# Editing a nanobody against 5-formyltetrahydrofolate cyclo-ligase

The starting design is a 124-residue nanobody that rests its CDR2 and CDR3 loops and part of its framework against 5-formyltetrahydrofolate cyclo-ligase from Bacteroidaceae. All structures and binding effects described here are computed predictions, not experimental observations.

Target sequence: MSQNNETKIDSYITALMTVYSPATNESDATHWFSTEDVYEAIKKIDPGTSVSLEDVYNSLLMGGFRFQPRPGTLGCEFRWMFKQK

Starting nanobody: EVQLLESGGGEVQPGGSLRLSCAASGFTISSYLMSWYRQAPGKQREWVSYITTKGHTNYAESVKGRFTISRDNAKNTLYLQMSSLRAEDTAVYYCAKLLELDRPYSGRDYKLVWGQGTLVTVKP

Modelled complex:
């Protein structure tokens, strides 16, 4: 059975997917967000949430989003590839 | 002390295969996101692949379908199986250790521990 936090985080990810889809490669990516960027956006909507960075990471991964270093950095800045609809 | 030692590089013909190894000491590889990077002559170091603590893998587009990252936790060793090699794969390949298990990857300041590298040369 899904936990309440997992259900809650999935609803936030679903809402994101009304504006963004997972980018499948670097050329499709319109936005490069960190896990922390997404987490902070969630905290602004629901400051009392118990959602963790790991919950955000896992939910984005399960949503089909790709997490990888940005091109043109020394490979040290990992970001999620988002494509704006 | 944390150490990463790459091996398995060498010369190979186009279309050939090599398996790179990275022996780790001073830490347990299954507790970290582990990565391969490469640096071709005159170019910036670029990311090749990673494997997460849970075993999820990801690959740069240029190597997807041709390279496979894996690990052997009992031997504390990371691997990169390379096949269908091309001239543009010529580079020094580096093993890298990333964040601890309980801290999701962030984009702020990230430090990597690097090995010394192993040279792969794909000859015409």
């Amino acid at each position: 059975m899904s936990q309440n936090n997992e259900t809650k985080i999935d609803s936030y990810i679903t809402a994101l997917m009304t504006v963004y889809s997972p980018a499948t490669n670097e050329s499709d990516a319109t936005h490069w967000f960190s896990t922390e960027d997404v987490y902070e956006a969630i905290k602004k909507i629901d400051p009392g949430t118990s959602v963790s960075l790991e919950d955000v990471y896992n939910s984005l991964l399960m949503g089909g989003f790709r997490f990888q270093p940005r091109p043109g950095t020394l490979g040290c800045e990992f970001r999620w590839m988002f494509k704006q609809k | 002390e944390v150490q990463l030692l790459e091996s398995g590089g060498g010369e190979v013909q186009p279309g050939g295969s090599l398996r790179l190894s990275c022996a780790a000491s001073g830490f347990t590889i299954s507790s970290y996101l582990m990565s391969w990077y490469r640096q071709a002559p005159g170019k910036q170091r670029e990311w090749v692949s990673y494997i997460t603590t849970k075993g999820h893998t990801n690959y740069a587009e240029s190597v997807k379908g041709r390279f496979t990252i894996s690990r052997d936790n009992a031997k504390n060793t990371l691997y990169l199986q390379m096949s269908s090699l091309r001239a543009e794969d010529t580079a020094v390949y580096y093993c890298a250790k990333l964040l601890e298990l309980d801290r999701p990857y962030s984009g702020r300041d990230y430090k990597l521990v690097w090995g010394q590298g192993t040279l792969v040369t794909v000859k015409p």

Numbering is sequential along each chain, without an antibody scheme, and residues belong to the binder unless marked as the target's.

In CDR2, Tyr50 lies against target Phe67 and Phe78, and both Tyr50 and Asn58 hydrogen-bond to the backbone of target Phe67. Framework residue Trp47 covers target Gln68 and Pro69, while Tyr37 meets target Gly75. CDR3 stretches from the helix bearing target Thr35 and Glu36 to the loop bearing target Cys76.

## CDR2 and the target strand at Phe67

With Tyr50→Asp in place, predicted binding is weaker than for the running best, here the starting design. The variant has no reliable pose, so its contacts cannot be read. Aspartate is short and charged, and probably a poor substitute for a ring that meets two target phenylalanines while its hydroxyl reaches the backbone.

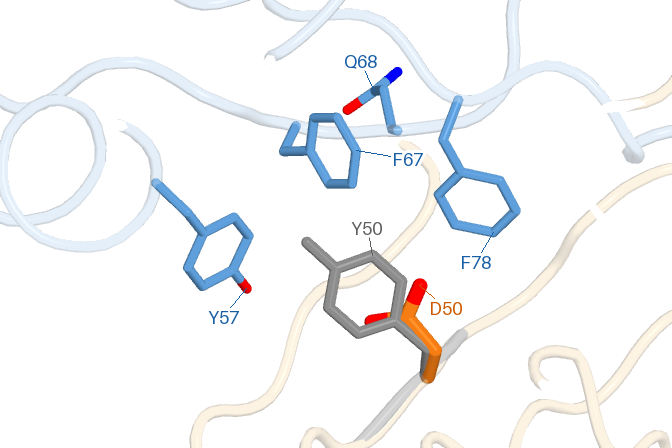
Tyr50→Asp is overlaid on the earlier pose near target Tyr57, Phe67, Gln68 and Phe78, with the old side chain gray, the new one orange and target residues blue. Dashes in these pictures mark polar contacts in a single prediction; the description keeps to bonds found in a majority of the models.

Thr52→Asp is predicted to favor complex formation, and the variant becomes the running best. Threonine only grazes target Tyr57, whereas aspartate hydrogen-bonds to it, plausibly because a carboxylate is a good acceptor for a tyrosine hydroxyl. New hydrogen bonds also join the Thr57 backbone to target Arg66, and Asn58 to target Gln68.

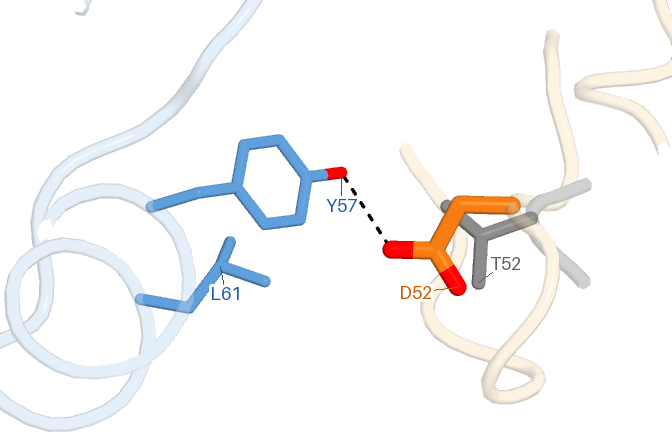
Thr52→Asp is shown with target Tyr57 and Leu61.

The complex formed by the target and the binder bearing Tyr50→Phe + Asn58→Tyr + Leu112→Val is predicted to be far looser than with the running best. No dependable pose emerges. Phenylalanine lacks the hydroxyl that bonds to target Phe67, tyrosine replaces a compact amide bonded to the same strand, and valine shortens the side chain at target Cys76. Any of these could contribute.

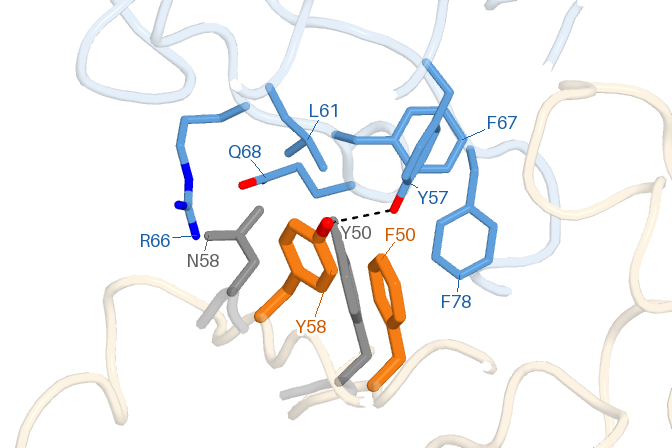
Asn58→Tyr + Tyr50→Phe appear with target Arg66, Phe67, Gln68 and Phe78.

## The CDR2 and CDR3 loops

Judging by the prediction, the Asp52→Val + Asp109→Pro + Tyr110→Ile variant has about the same affinity as the running best, which is retained. Valine gives up the hydrogen bond to target Tyr57, but proline gains contact with target Glu77. Isoleucine keeps tyrosine's backbone bond to target Cys76 and its packing against target Phe78, and Pro104 settles against both target phenylalanines. Gains and losses may cancel.

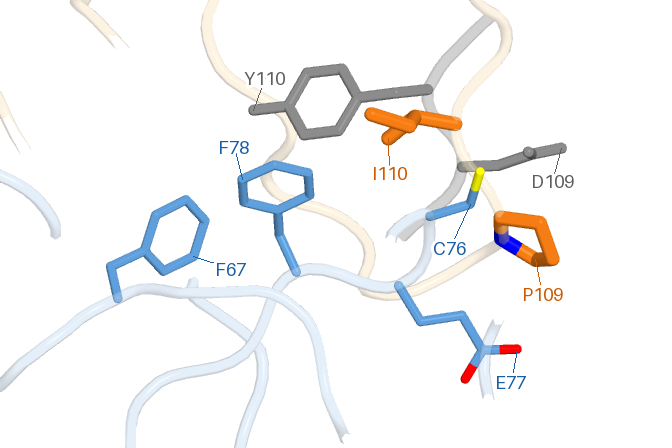
Tyr110→Ile + Asp109→Pro are shown with target Phe67, Cys76, Glu77 and Phe78.

Under Thr53→Pro + Leu99→Lys + Pro104→Leu, the interface is expected to become stronger, and all three edits are carried forward. The contacts do not explain this. Positions 53 and 99 have no stable target contact before or after, and position 104 merely trades a glancing approach to target Leu53 for one to target Tyr57. Adding one proline and removing another may alter the shapes the loops prefer.

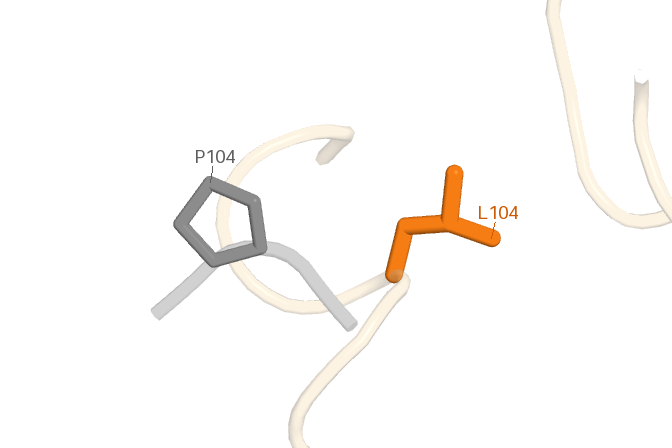
Pro104→Leu is shown with the old binder overlaid on the new pose.

With Lys54→Thr + Gly107→Ile + Tyr110→Val in place, modelled binding is weaker than for the running best. Threonine loses lysine's hydrogen bond to target Asn58, and isoleucine only skims target Ser34 and Arg79. Valine still meets target Phe78, but loses both target Phe67 and the backbone bond to target Cys76. The cost cannot be assigned to one edit.

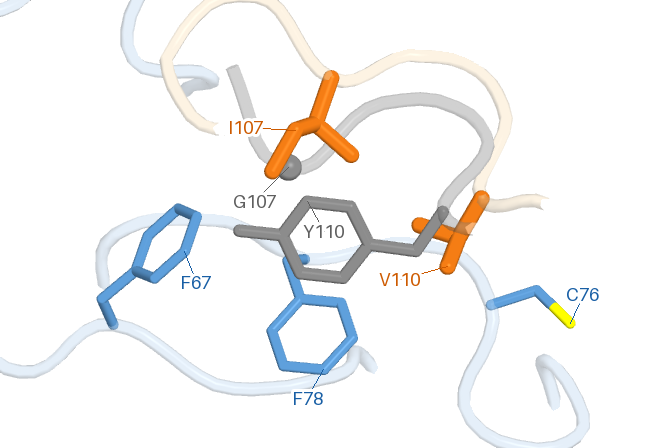
Tyr110→Val + Gly107→Ile appear with target Phe67, Cys76 and Phe78.

Lys54→Arg is predicted to leave complex formation essentially unaffected, so lysine stays. Both long, positive side chains hydrogen-bond to target Asn58, and arginine's extra packing against that residue appears to add little.

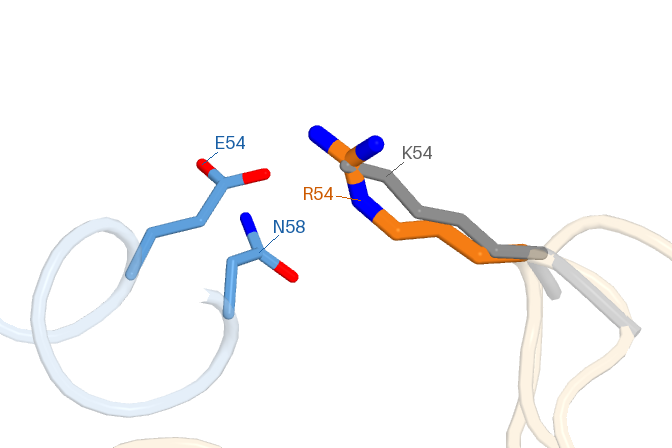
Lys54→Arg is shown with target Glu54 and Asn58.

The modelled complex with the binder bearing Pro53→Thr + Asn58→Leu + Leu104→Pro is far looser than with the running best. The binder can no longer be placed with confidence. Leucine's side chain cannot make asparagine's hydrogen bonds to target Phe67 and Gln68, a plausible cause, but the other two edits undo part of an earlier favorable set and may share the blame.

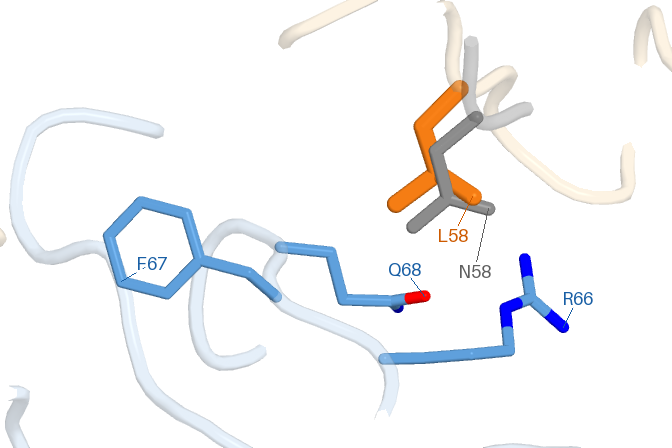
Asn58→Leu appears with target Arg66, Phe67 and Gln68.

The His56→Ser + Thr57→Trp + Tyr105→Asn variant's computed affinity, compared with that of the running best, is far lower. Tyr105 lies along the helix at target Leu53, Glu54 and Tyr57 and hydrogen-bonds to the glutamate, whereas asparagine holds no lasting contact. Serine also loses most of histidine's contact with target Leu61, while position 57 keeps its backbone bond to target Arg66. Removing two rings from one target helix probably accounts for the loss.

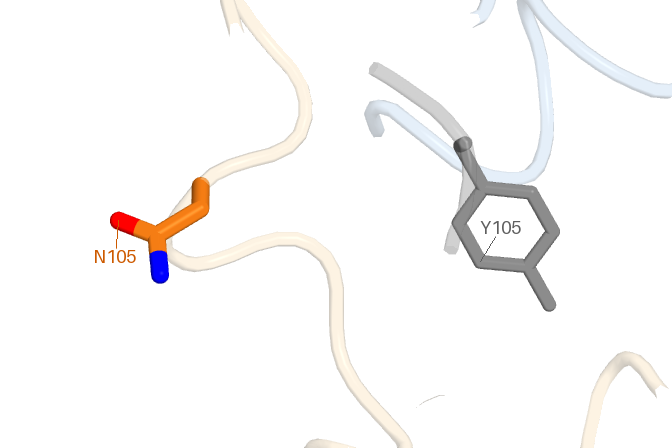
Tyr105→Asn is shown with the old binder overlaid on the new pose.

## CDR3 and the patch around target Phe78

Under Tyr110→Arg, the interface is expected to become weaker. Tyrosine sits against target Phe67 and Phe78 and pairs its backbone with that of target Cys76. Arginine only brushes the cysteine, and Tyr105 loses its hydrogen bond to target Glu54. This isolated edit suggests that a charged group is ill suited to the aromatic patch.

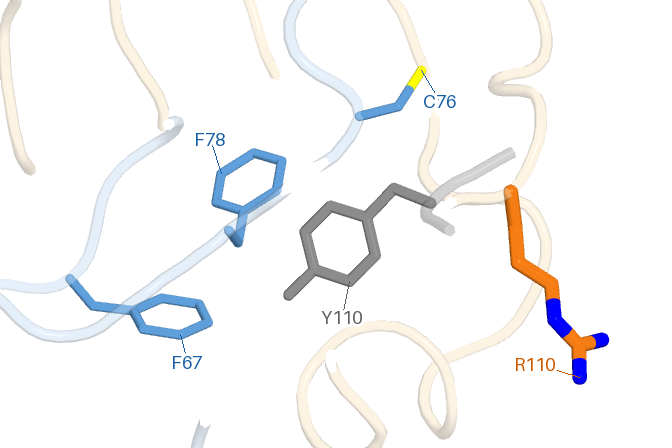
Tyr110→Arg appears with target Phe67, Cys76 and Phe78.

With Ser106→Gln + Gly107→Arg + Tyr110→Leu in place, predicted binding is about the same as for the running best, and the edits are not kept. Arginine forms salt bridges with target Asp37 and Glu40, while glutamine makes only faint contacts. Leucine retains the backbone bond to target Cys76 and the contact with target Phe78. Elsewhere, Lys54 and Tyr105 lose hydrogen bonds. These losses, and the cost of stripping water from charges, may offset the salt bridges.

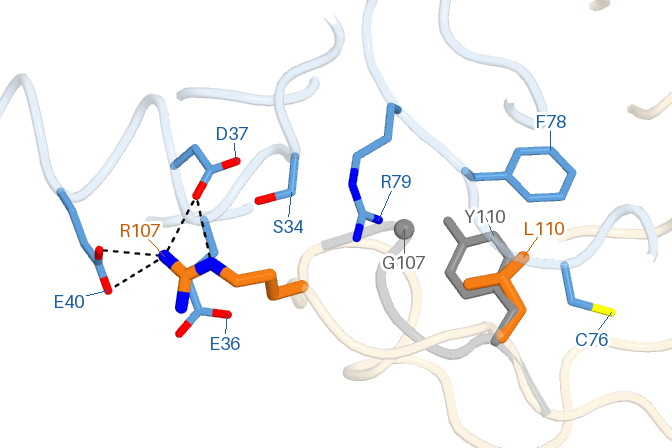
Gly107→Arg + Tyr110→Leu are shown near target Glu36, Asp37, Glu40, Cys76 and Phe78, with the old binder overlaid on the new pose.

Leu112→Phe is predicted to favor complex formation and joins the running best. Leucine rests against target Cys76 alone, while phenylalanine also reaches target Phe78. The larger ring probably covers this nonpolar patch more fully, and the gain comes even though Lys54 loses its hydrogen bond to target Asn58.

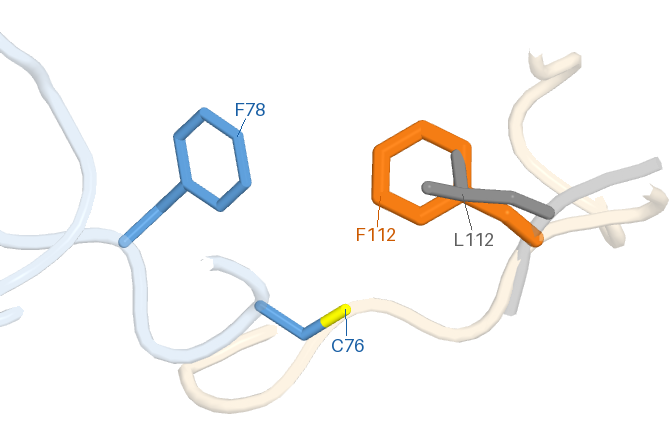
Leu112→Phe appears with target Cys76 and Phe78.

## Around target Tyr57 and Cys76

The complex formed with the binder bearing Tyr105→Thr + Arg108→Met + Tyr110→Phe is expected to be far looser than with the running best. Threonine gives up tyrosine's broad contact with the target helix. Methionine lies against target Glu77 without the backbone bonds that arginine makes to target Phe78 and Arg79. Phe110 keeps contact with target Phe78 but loses the backbone bond to target Cys76. Side-chain edits can thus disturb backbone pairing, presumably by shifting the loop.

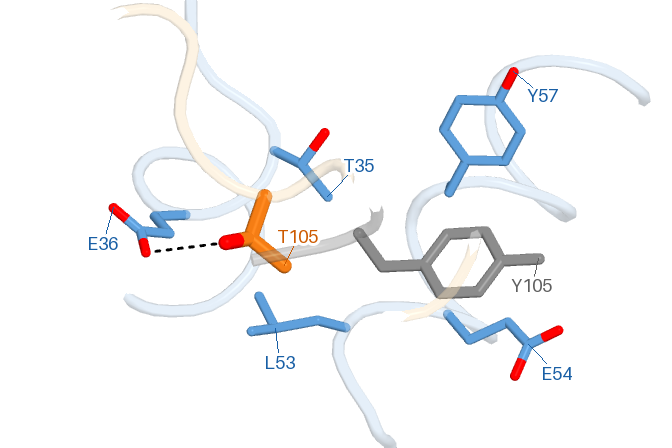
Tyr105→Thr is shown with target Thr35, Glu36, Leu53, Glu54 and Tyr57.

Judging by the prediction, the Asp52→Tyr variant's affinity is lower than that of the running best. Packing against target Tyr57 replaces the hydrogen bond to it. Although CDR3 gains hydrogen bonds, Tyr50 loses its packing against target Phe67, as does Phe112 against target Phe78. The bulky ring may displace the binder from more valuable contacts.

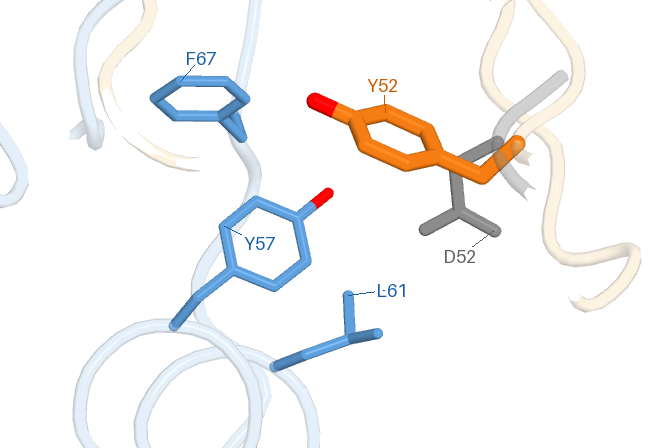
Asp52→Tyr appears with target Tyr57, Leu61 and Phe67.

Under Phe112→Thr, the modelled interface becomes weaker. The small, polar threonine loses target Phe78 and scarcely reaches target Cys76. Nearby Tyr110 also loses its aromatic contacts and backbone bond, suggesting that a large nonpolar residue at 112 helps hold it in place.

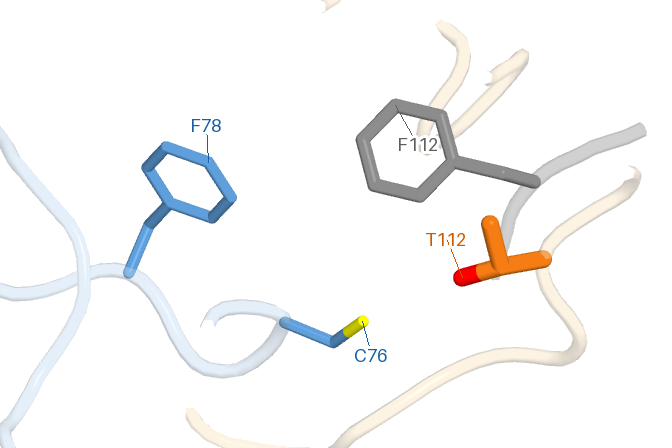
Phe112→Thr is shown with target Cys76 and Phe78.

With Tyr59→Ile + Tyr110→Gly + Phe112→Leu in place, computed binding is far weaker than for the running best. Position 59 loses only a marginal contact with target Gln68. Glycine loses both the ring contacts and the backbone bond at 110, and leucine falls short of target Phe78. Leu33 now meets that target ring, but apparently cannot compensate.

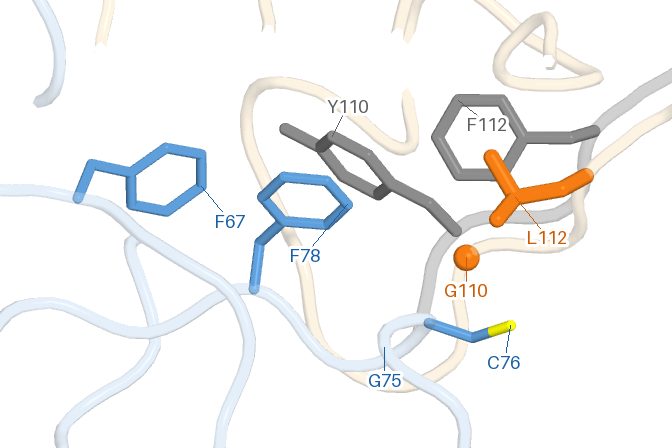
Tyr110→Gly + Phe112→Leu appear with target Phe67, Gly75, Cys76 and Phe78.

Asp52→Leu + Asp109→Asn + Tyr110→Asn is predicted to strongly disfavor complex formation. Leucine exchanges the hydrogen bond to target Tyr57 for contact with target Leu61, and Asn109 removes a negative charge near target Glu77. Asn110 keeps the backbone bond to target Cys76 and adds a side-chain bond, but leaves both target phenylalanines. The losses at 52 and 110 probably outweigh any relief of repulsion.

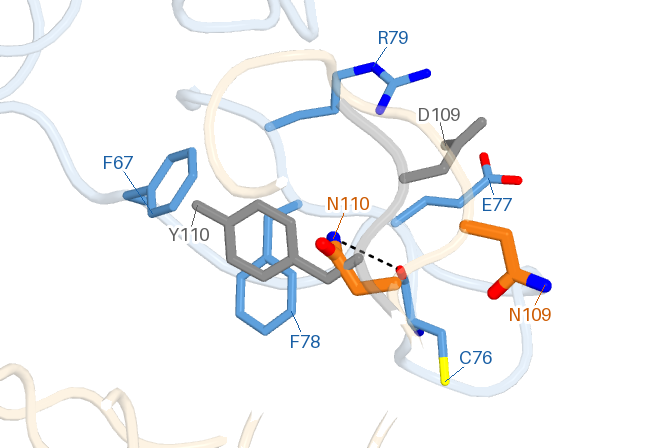
Tyr110→Asn + Asp109→Asn are shown with target Phe67, Cys76, Glu77, Phe78 and Arg79.

## The interface as a whole

The best design overall carries Thr52→Asp + Thr53→Pro + Leu99→Lys + Pro104→Leu + Leu112→Phe. It is predicted to bind far better than the starting design, with moderate confidence in its modelled interface.

Final sequence: EVQLLESGGGEVQPGGSLRLSCAASGFTISSYLMSWYRQAPGKQREWVSYIDPKGHTNYAESVKGRFTISRDNAKNTLYLQMSSLRAEDTAVYYCAKLKELDRLYSGRDYKFVWGQGTLVTVKP

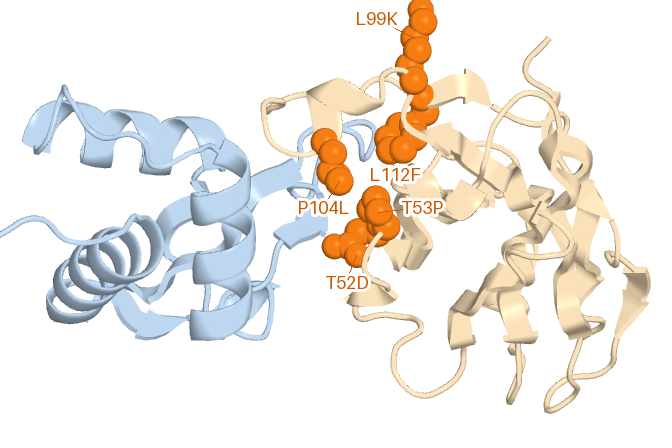
The final complex is shown with the target pale blue, the binder pale orange and the side chains that differ from the start as orange spheres.

The predictions favor a binder that covers target Phe67, Cys76 and Phe78 with the rings of Tyr50, Tyr110 and Phe112. At 112, phenylalanine outperforms both leucine and threonine. At 110, isoleucine and leucine are tolerated alongside other edits, and both preserve the backbone bond to target Cys76 together with packing against target Phe78. Every variant whose replacement at 110 loses either feature fares worse.

Around this patch, the predictions favor compact hydrogen-bonding side chains: aspartate at 52 for target Tyr57 and, on evidence from combined edits only, asparagine at 58 for the target strand. Combined edits likewise support keeping His56 and Tyr105 against the target helix, preserving the backbone pairing at Arg108, and retaining Pro53, Lys99 and Leu104 as a set. The predictions argue against aspartate at 50, a bulky ring at 52, and small, polar or charged replacements at 110, and they suggest that added salt bridges do not guarantee a gain.